Minibinder substitutions against Clostridium novyi dTTP/UTP pyrophosphatase

The target is the dTTP/UTP pyrophosphatase of Clostridium novyi.

Target sequence: MKVILASASERRQELLKRIIDDFEIIVSDFDESTVKFNGDFSVYVQELAKGKAESVAKDIKEDAIVIGCDTIVAFNGKVLGKPKDETHAFNMLKALSGNVHSVYSGIAVLDTKNNNISTESVCTNVKFSTITNEKINKYISTKEPMDKAGAYGIQGLGGVFVEEINGDYYNVVGLPLNRLYKIFGDMGVNL

Starting binder sequence: QPLPELSEEAKYAFFAMDPEEMDEEEVEYAALLLLNEEDEEMKEKQYNRFKKYNPDFERIYERLQ

Predicted starting complex, target first:
């Protein structure tokens, strides 16, 4: 059985190896701007994950399992994307400081043999310690925030800000391993 | 100009939004927050960010002064 990860994310590639020994990477060219946020984080990330999986699957001629995934940070009713500049990163980290925010991932698993697709979302709540402005600025100077939703990475230098998590840790990293494993089981994917 | 009472977390959550995605009402609210910002260094940084990423910001900011 051929497995394809529709993601360029190195963290998702590393995480998927914990479930599947061998898989291919085909980077999605899905235009994410075609999916509009309407206030429902769960639906939003599922549509993004679905779009990525379908975009890759449309060119696959053989029987394969195609995995799409998307991960966002949600706070105060807003999607926090990647910061546009260092001031934007500061605003994000200041907003999250001392508060609980949510990380949503969408997972789409598409079986090209029968065109069945399973989509699900996973939510993990993350509590930040109170962070001083000086520590926020020091973290931003490392450049680590600039390519991360919510301006932080839990596996990197930003891990020091995380006081507590409630939910799947691997969801916060970028691939909810437990839920993906269950989806494979339900679809009859031999692990 | 007096502002509605707004917690620091609500203020920074608002500024954590993508300035390109803000509608005119949201841009007006951002401009009011900046006009009342006491930290002159932060005020300048936020002003320059909004001016760069939102085409309506400077016009609205000037109107509200």
């Amino acid at each position: 059985m051929k497995v394809i990860l529709a993601s360029a994310s190195e963290r998702r590639q590393e995480l998927l190896k914990r479930i599947i020994d061998d898989f291919e990477i085909i980077v999605s060219d899905f235009d994410e701007s075609t999916v509009k946020f309407n206030g429902d984080f769960s639906v939003y990330v599922q549509e993004l994950a679905k779009g990525k999986a379908e975009s890759v699957a449309k060119d696959i001629k053989e029987d394969a399992i195609v995995i799409g995934c998307d991960t966002i940070v949600a706070f105060n009713g807003k999607v926090l994307g990647k910061p546009k500049d260092e001031t934007h990163a500061f605003n994000m980290l200041k907003a999250l400081s001392g508060n609980v925010h949510s990380v949503y991932s969408g997972i789409a698993v598409l079986d090209t043999k029968n065109n069945n697709i399973s989509t699900e979302s996973v939510c993990t709540n993350v509590k930040f310690s109170t962070i001083t402005n000086e520590k926020i600025n020091k973290y931003i100077s490392t450049k680590e925030p600039m390519d991360k939703a919510g301006a932080y990475g839990i596996q990197g230098l930003g891990g020091v800000f995380v006081e507590e998590i409630n939910g799947d840790y691997y969801n916060v990293v970028g691939l909810p391993l437990n839920r993906l494993y269950k989806i494979f089981g339900d679809m009859g994917v031999n692990l | 100009q007096p502002l509605p009472e707004l917690s620091e977390e609500a203020k920074y959550a608002f500024f954590a939004m993508d300035p390109e995605e803000m509608d005119e009402e949201e841009v007006e609210y951002a401009a009011l927050l900046l006009l009342n910002e006491e930290d002159e260094e932060m005020k300048e940084k936020q002003y320059n960010r909004f001016k760069k990423y939102n085409p309506d910001f400077e016009r609205i900011y000037e109107r509200l002064q």

All structures and outcomes here are computed rather than measured, with each effect drawn from a comparison of predicted interfaces.

The first variant combines M17L and L34I. Binder Met17, in a loop, rests against target Lys78 and hydrogen bonds to His88 through its backbone, while Leu34 in helix 2 has no stable target contact. The predicted effect on binding is favorable, and this variant becomes the parent sequence. Leu17 keeps both interactions and Ile34 adds none, so the contacts do not explain the gain.

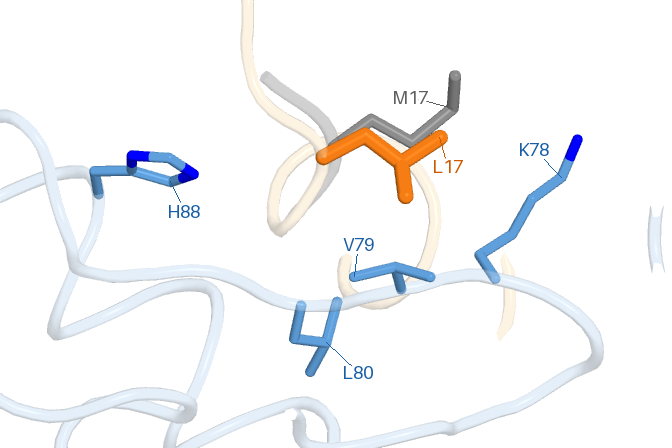
M17L beside target Lys78, Val79, Leu80 and His88, with the old side chain gray, the new one orange and target residues blue. Each close-up shows one of several predicted models, with close polar atoms joined by dashes; the description keeps to bonds found in a majority of the models.

E9D and M42S alter binder Glu9 in helix 1, which hydrogen bonds to target Asn99, and Met42 in helix 3, which lies against Phe90. The variant is predicted to associate less readily than the parent sequence. Asp9 only grazes Asn99, and the small, polar Ser42 loses Phe90. Either loss could be responsible, and a new salt bridge from binder Glu26 to target Lys78 apparently does not compensate.

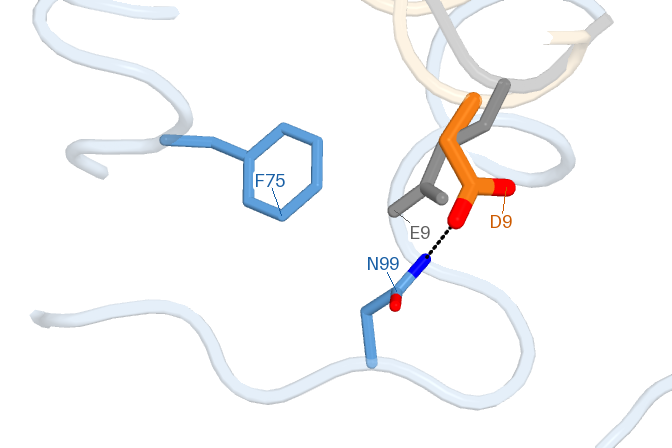
E9D with target Phe75 and Asn99.

K45R, Y53H and I60V come together. Binder Lys45 brushes target Thr87, Tyr53 lies against Lys84 and hydrogen bonds to its backbone, and Ile60 has no lasting target contact. The set weakens predicted affinity. Arg45 makes only light contacts, Val60 makes none, and His53 trades Lys84 for a hydrogen bond to target Asp85. Losing the hold on Lys84 may be the cost.

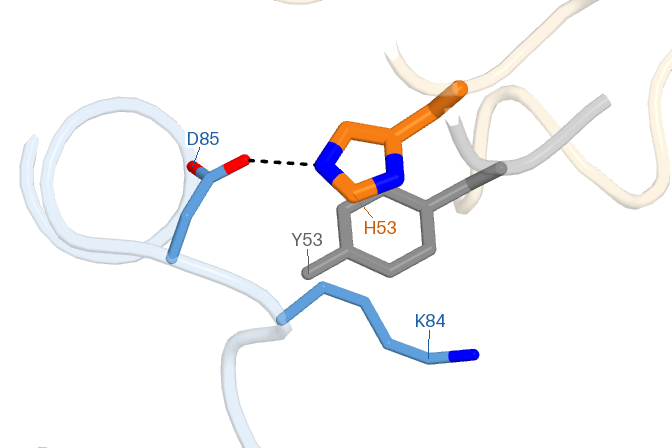
Y53H with target Lys84 and Asp85.

F15V, A16V and E20D change binder Phe15, which contacts target Asn91; Ala16, which sits against Leu80 and Met92 with a backbone hydrogen bond to His88; and Glu20, which packs and forms a salt bridge with Lys84. The modelled effect on binding is strongly detrimental. The binder shifts: Val15 loses contact, Val16 meets Asn91 instead, and Tyr12 leaves target Lys94 and Ala95, although Asp20 keeps the salt bridge. A branched valine may fit poorly where alanine sat.

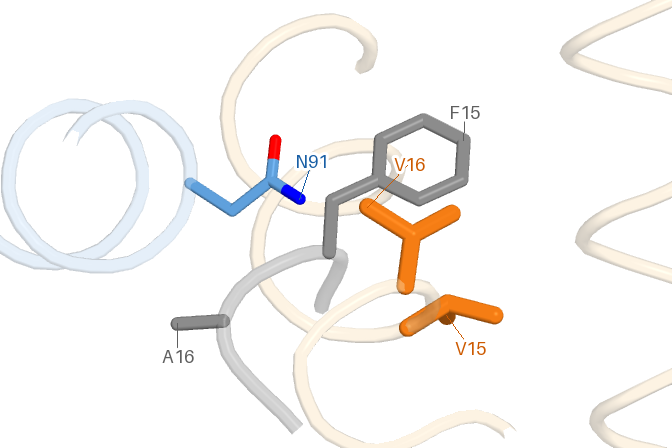
A16V and F15V near target Asn91, with the parent binder laid onto the variant's pose.

F15Y and Q46H both concern target Asn91, which binder Phe15 packs against and Gln46 hydrogen bonds to. This variant is expected to associate far less readily than the parent sequence. Tyr15 keeps the packing, but His46 only skims Thr87 and Asn91. The ring probably cannot reproduce the hydrogen bond of glutamine's flexible amide, though the added hydroxyl at 15 may also count.

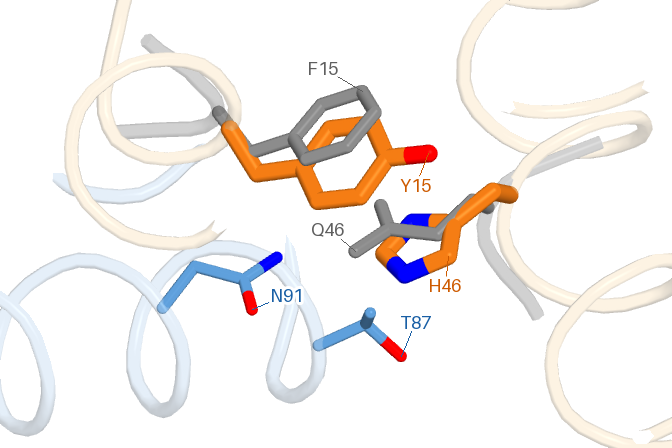
F15Y and Q46H with target Thr87 and Asn91.

P19A, E20M and Y53K replace binder Pro19, in slight contact with target His88, and Glu20 and Tyr53, which both hold Lys84. Together they sharply weaken predicted affinity. No reliable pose emerges, so the new contacts are unknown. Removing an acid and adding a positive charge beside a target lysine is a plausible cause.

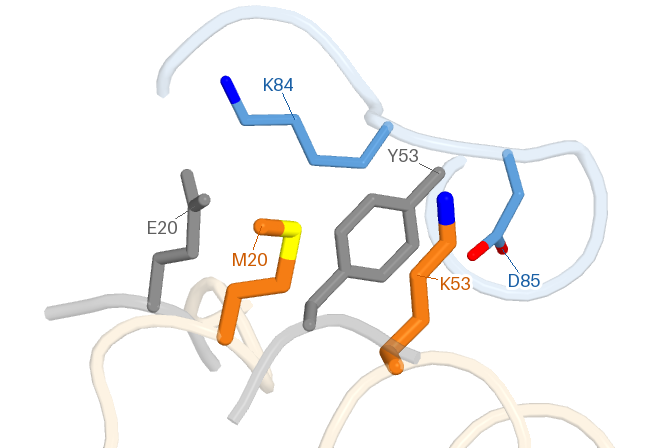
Y53K and E20M with target Lys84 and Asp85.

D18S and E20A remove the two binder loop acids that form salt bridges with target Lys84. The computed effect on binding is severely detrimental. The binder cannot be placed with confidence. Neither serine nor alanine can pair with lysine's charge, which suggests that the acids help anchor the loop, although their separate shares are unknown.

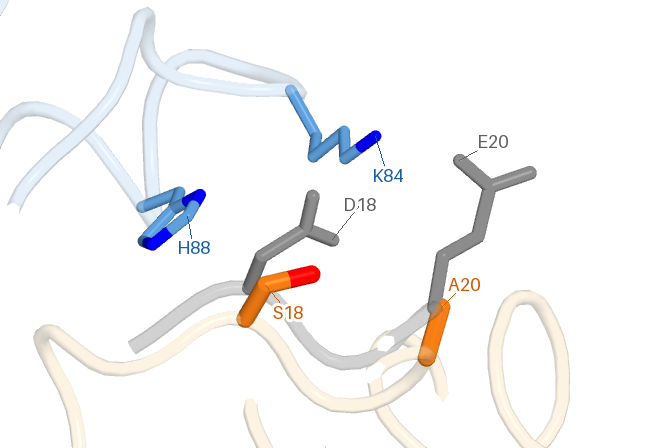
D18S and E20A with target Lys84 and His88.

Y12S and E20Y change binder Tyr12, which spans target Phe90, Asn91, Lys94 and Ala95, and Glu20, a partner of Lys84. The variant is predicted to associate much less readily than the parent sequence. Its placement is uncertain. Serine is probably too small to cover that helical surface, and Tyr20 cannot form a salt bridge.

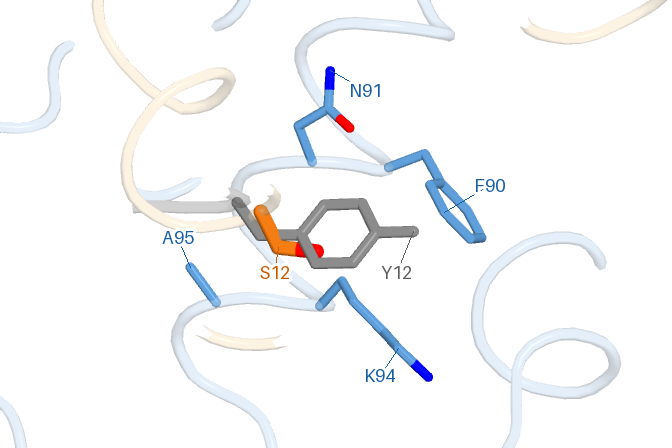
Y12S with target Phe90, Asn91, Lys94 and Ala95.

E26R and K45H affect two peripheral binder residues: Glu26 just reaches target Lys78, and Lys45 just reaches Thr87. The pair greatly lowers expected affinity. There is no dependable pose, and such light original contacts hardly explain the drop. Repulsion between Arg26 and target Lys78 is one possibility.

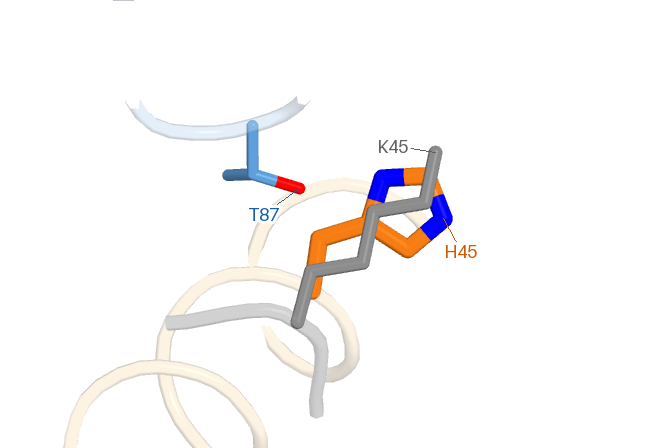
K45H with target Thr87.

A16Y and R49N replace binder Ala16, tucked against target Leu80 and Met92, and Arg49, which lies along Asp85, Thr87 and His88. The predicted effect on binding is strongly detrimental. No trustworthy complex results. Tyrosine likely overfills the space at 16, while asparagine may cover too little of the surface at 49.

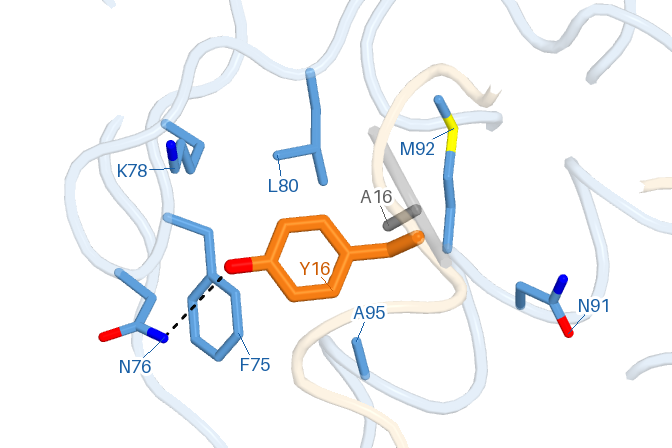
A16Y among target Phe75, Asn76, Lys78, Leu80, Asn91, Met92 and Ala95.

E9D and A16F again alter binder Glu9, the partner of target Asn99, and Ala16, next to Leu80 and Met92. The modelled variant associates far less readily than the parent sequence. Its pose is unresolved. An earlier variant containing E9D still docked, so crowding by the phenyl ring is the likelier cause.

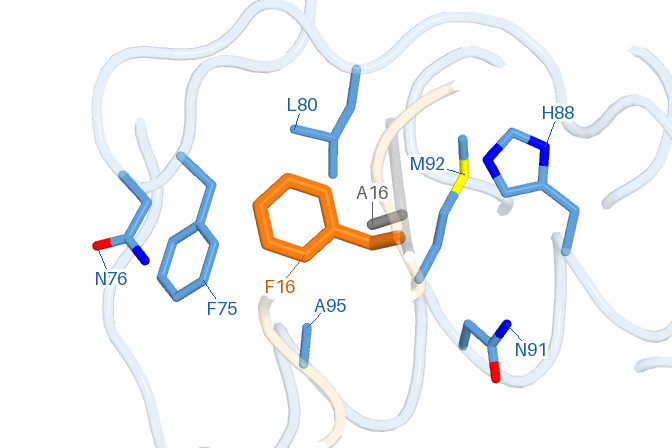
A16F among target Phe75, Asn76, Leu80, His88, Asn91, Met92 and Ala95.

E9L, D18L and Q46F put hydrophobic side chains in place of binder Glu9, Asp18 and Gln46, which bond to target Asn99, Lys84 and Asn91, respectively. The set markedly weakens predicted affinity. No credible pose is found, probably because none of the new side chains can satisfy these polar partners.

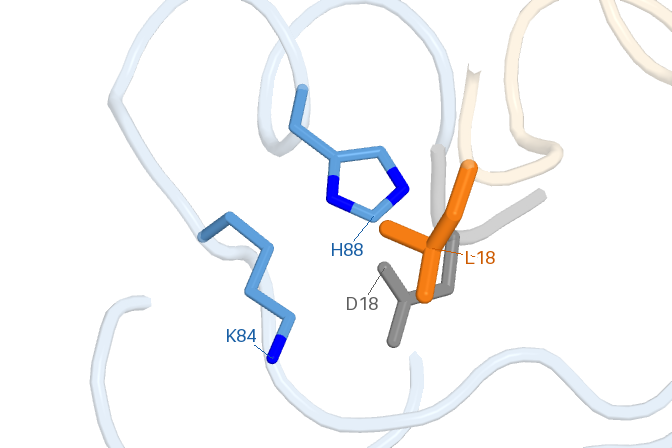
D18L with target Lys84 and His88.

Y12K, F15Y and Y53D change three binder aromatics: Tyr12 on the target helix from Phe90 to Ala95, Phe15 on Asn91, and Tyr53 on Lys84. The computed effect on binding is very unfavorable. The binder has no well-defined position. Two packing rings give way to charges, and Lys12 may also repel target Lys94.

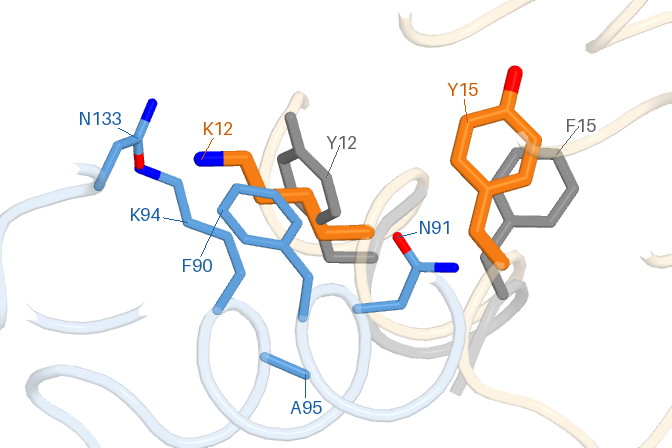
Y12K and F15Y laid onto the parent pose, with target Phe90, Asn91, Lys94, Ala95 and Asn133.

A16S and K45W replace binder Ala16, against target Leu80 and Met92, and Lys45, at the edge of Thr87. The variant is expected to associate much less readily than the parent sequence. Docking is inconclusive. A hydroxyl may be unwelcome among the hydrophobic neighbors of 16, or tryptophan may be too bulky at 45.

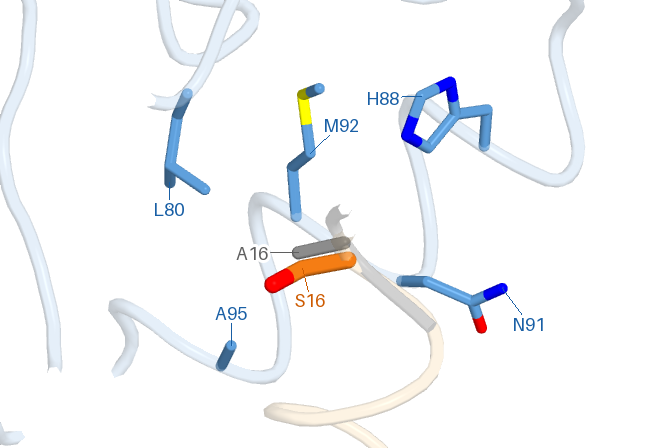
A16S with target Leu80, His88, Asn91, Met92 and Ala95.

Y12A, F15L and L17I alter binder Tyr12 and Phe15, both on the target helix around Asn91, and Leu17, which contacts Lys78 and His88. They weaken predicted affinity. Ala12 loses Phe90 and Ala95, Leu15 makes only glancing contact, and Ile17 keeps Lys78 but not the hydrogen bond to His88. Binder Glu9 gains a salt bridge to target Lys94, while Asp18 loses its own to Lys84. Thinner packing along the helix probably contributes.

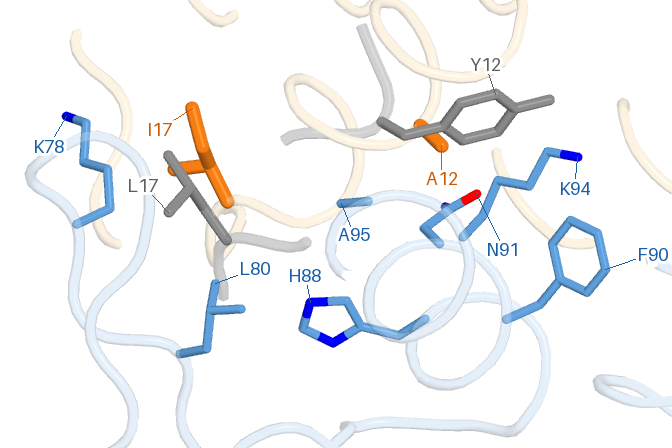
Y12A and L17I with target Lys78, Leu80, His88, Phe90, Asn91, Lys94 and Ala95.

E9S, K45R and R49H change binder Glu9, bonded to target Asn99; Lys45, near Thr87; and Arg49, lying along Asp85, Thr87 and His88. The predicted effect on binding is strongly favorable, and this variant becomes the parent sequence. Ser9 keeps the hydrogen bond, and Arg45 lightly touches target Glu86, Thr87, Phe90 and Asn137. His49 retains the packing and adds a hydrogen bond to Asp85. Binder Ala16 trades target Leu80 for Asn91, and Ala13 and Pro19 settle against Asn76 and Lys84. The new bond may help, but no substitution is isolated, and K45R also appeared in a weaker variant.

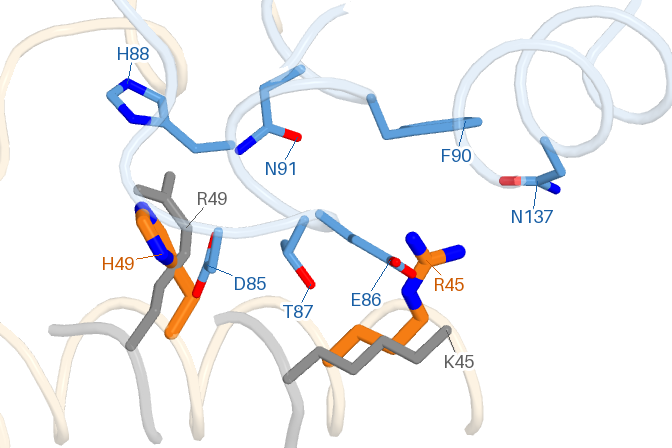
R49H and K45R with target Asp85, Glu86, Thr87, His88, Phe90, Asn91 and Asn137.

M42L and Y53H replace binder Met42, on target Phe90, and Tyr53, which packs on Lys84 and Asp85 and hydrogen bonds to the Lys84 backbone. The variant is predicted to associate about as readily as the parent sequence, which is retained. Leu42 preserves the hydrophobic contact. His53 hydrogen bonds to Asp85 and this time stays against Lys84, which may explain why it is tolerated here.

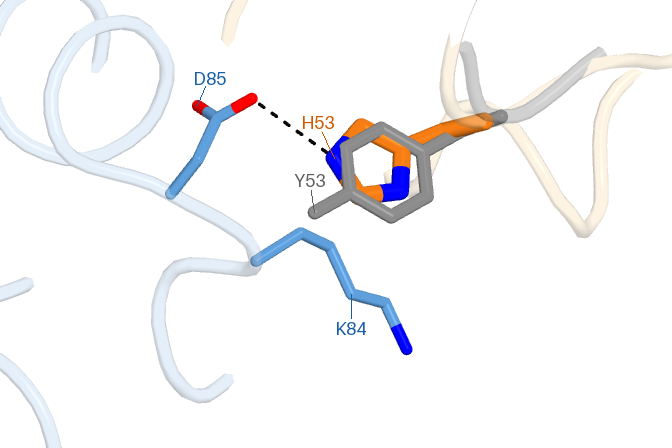
Y53H with target Lys84 and Asp85.

The best design overall carries E9S, M17L, L34I, K45R and R49H. It has a confidently modelled interface and is predicted to bind far better than the starting binder.

Final binder sequence: QPLPELSESAKYAFFALDPEEMDEEEVEYAALLILNEEDEEMKERQYNHFKKYNPDFERIYERLQ

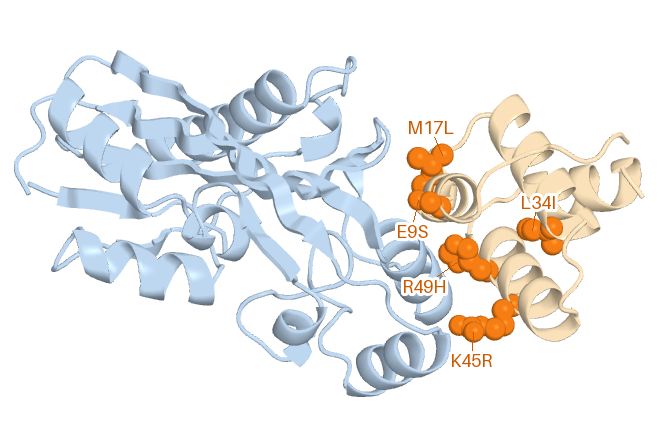
The final complex, with the target pale blue, the binder pale orange and side chains that differ from the start as orange spheres.

The predictions favor a binder that covers the target helix around Asn91 and holds the neighboring Lys84 loop, though the evidence for each position comes from combined substitutions. On the helix, they favor aromatic Tyr12 and Phe15, a small nonpolar Ala16, Gln46 as a hydrogen bond partner for target Asn91, and methionine or leucine at 42 against Phe90. At the loop, they favor acids at binder positions 18 and 20 for target Lys84, histidine at 49 for Asp85, and a ring at 53 that stays against Lys84. At the edges, the best design has Ser9 bonded to target Asn99, Leu17 on Lys78 and Arg45 near Thr87. The changes to avoid are enlarging Ala16, removing the ring at 12, neutralizing the loop acids, replacing polar partners with hydrophobic side chains, and placing positive charge beside the target's lysines.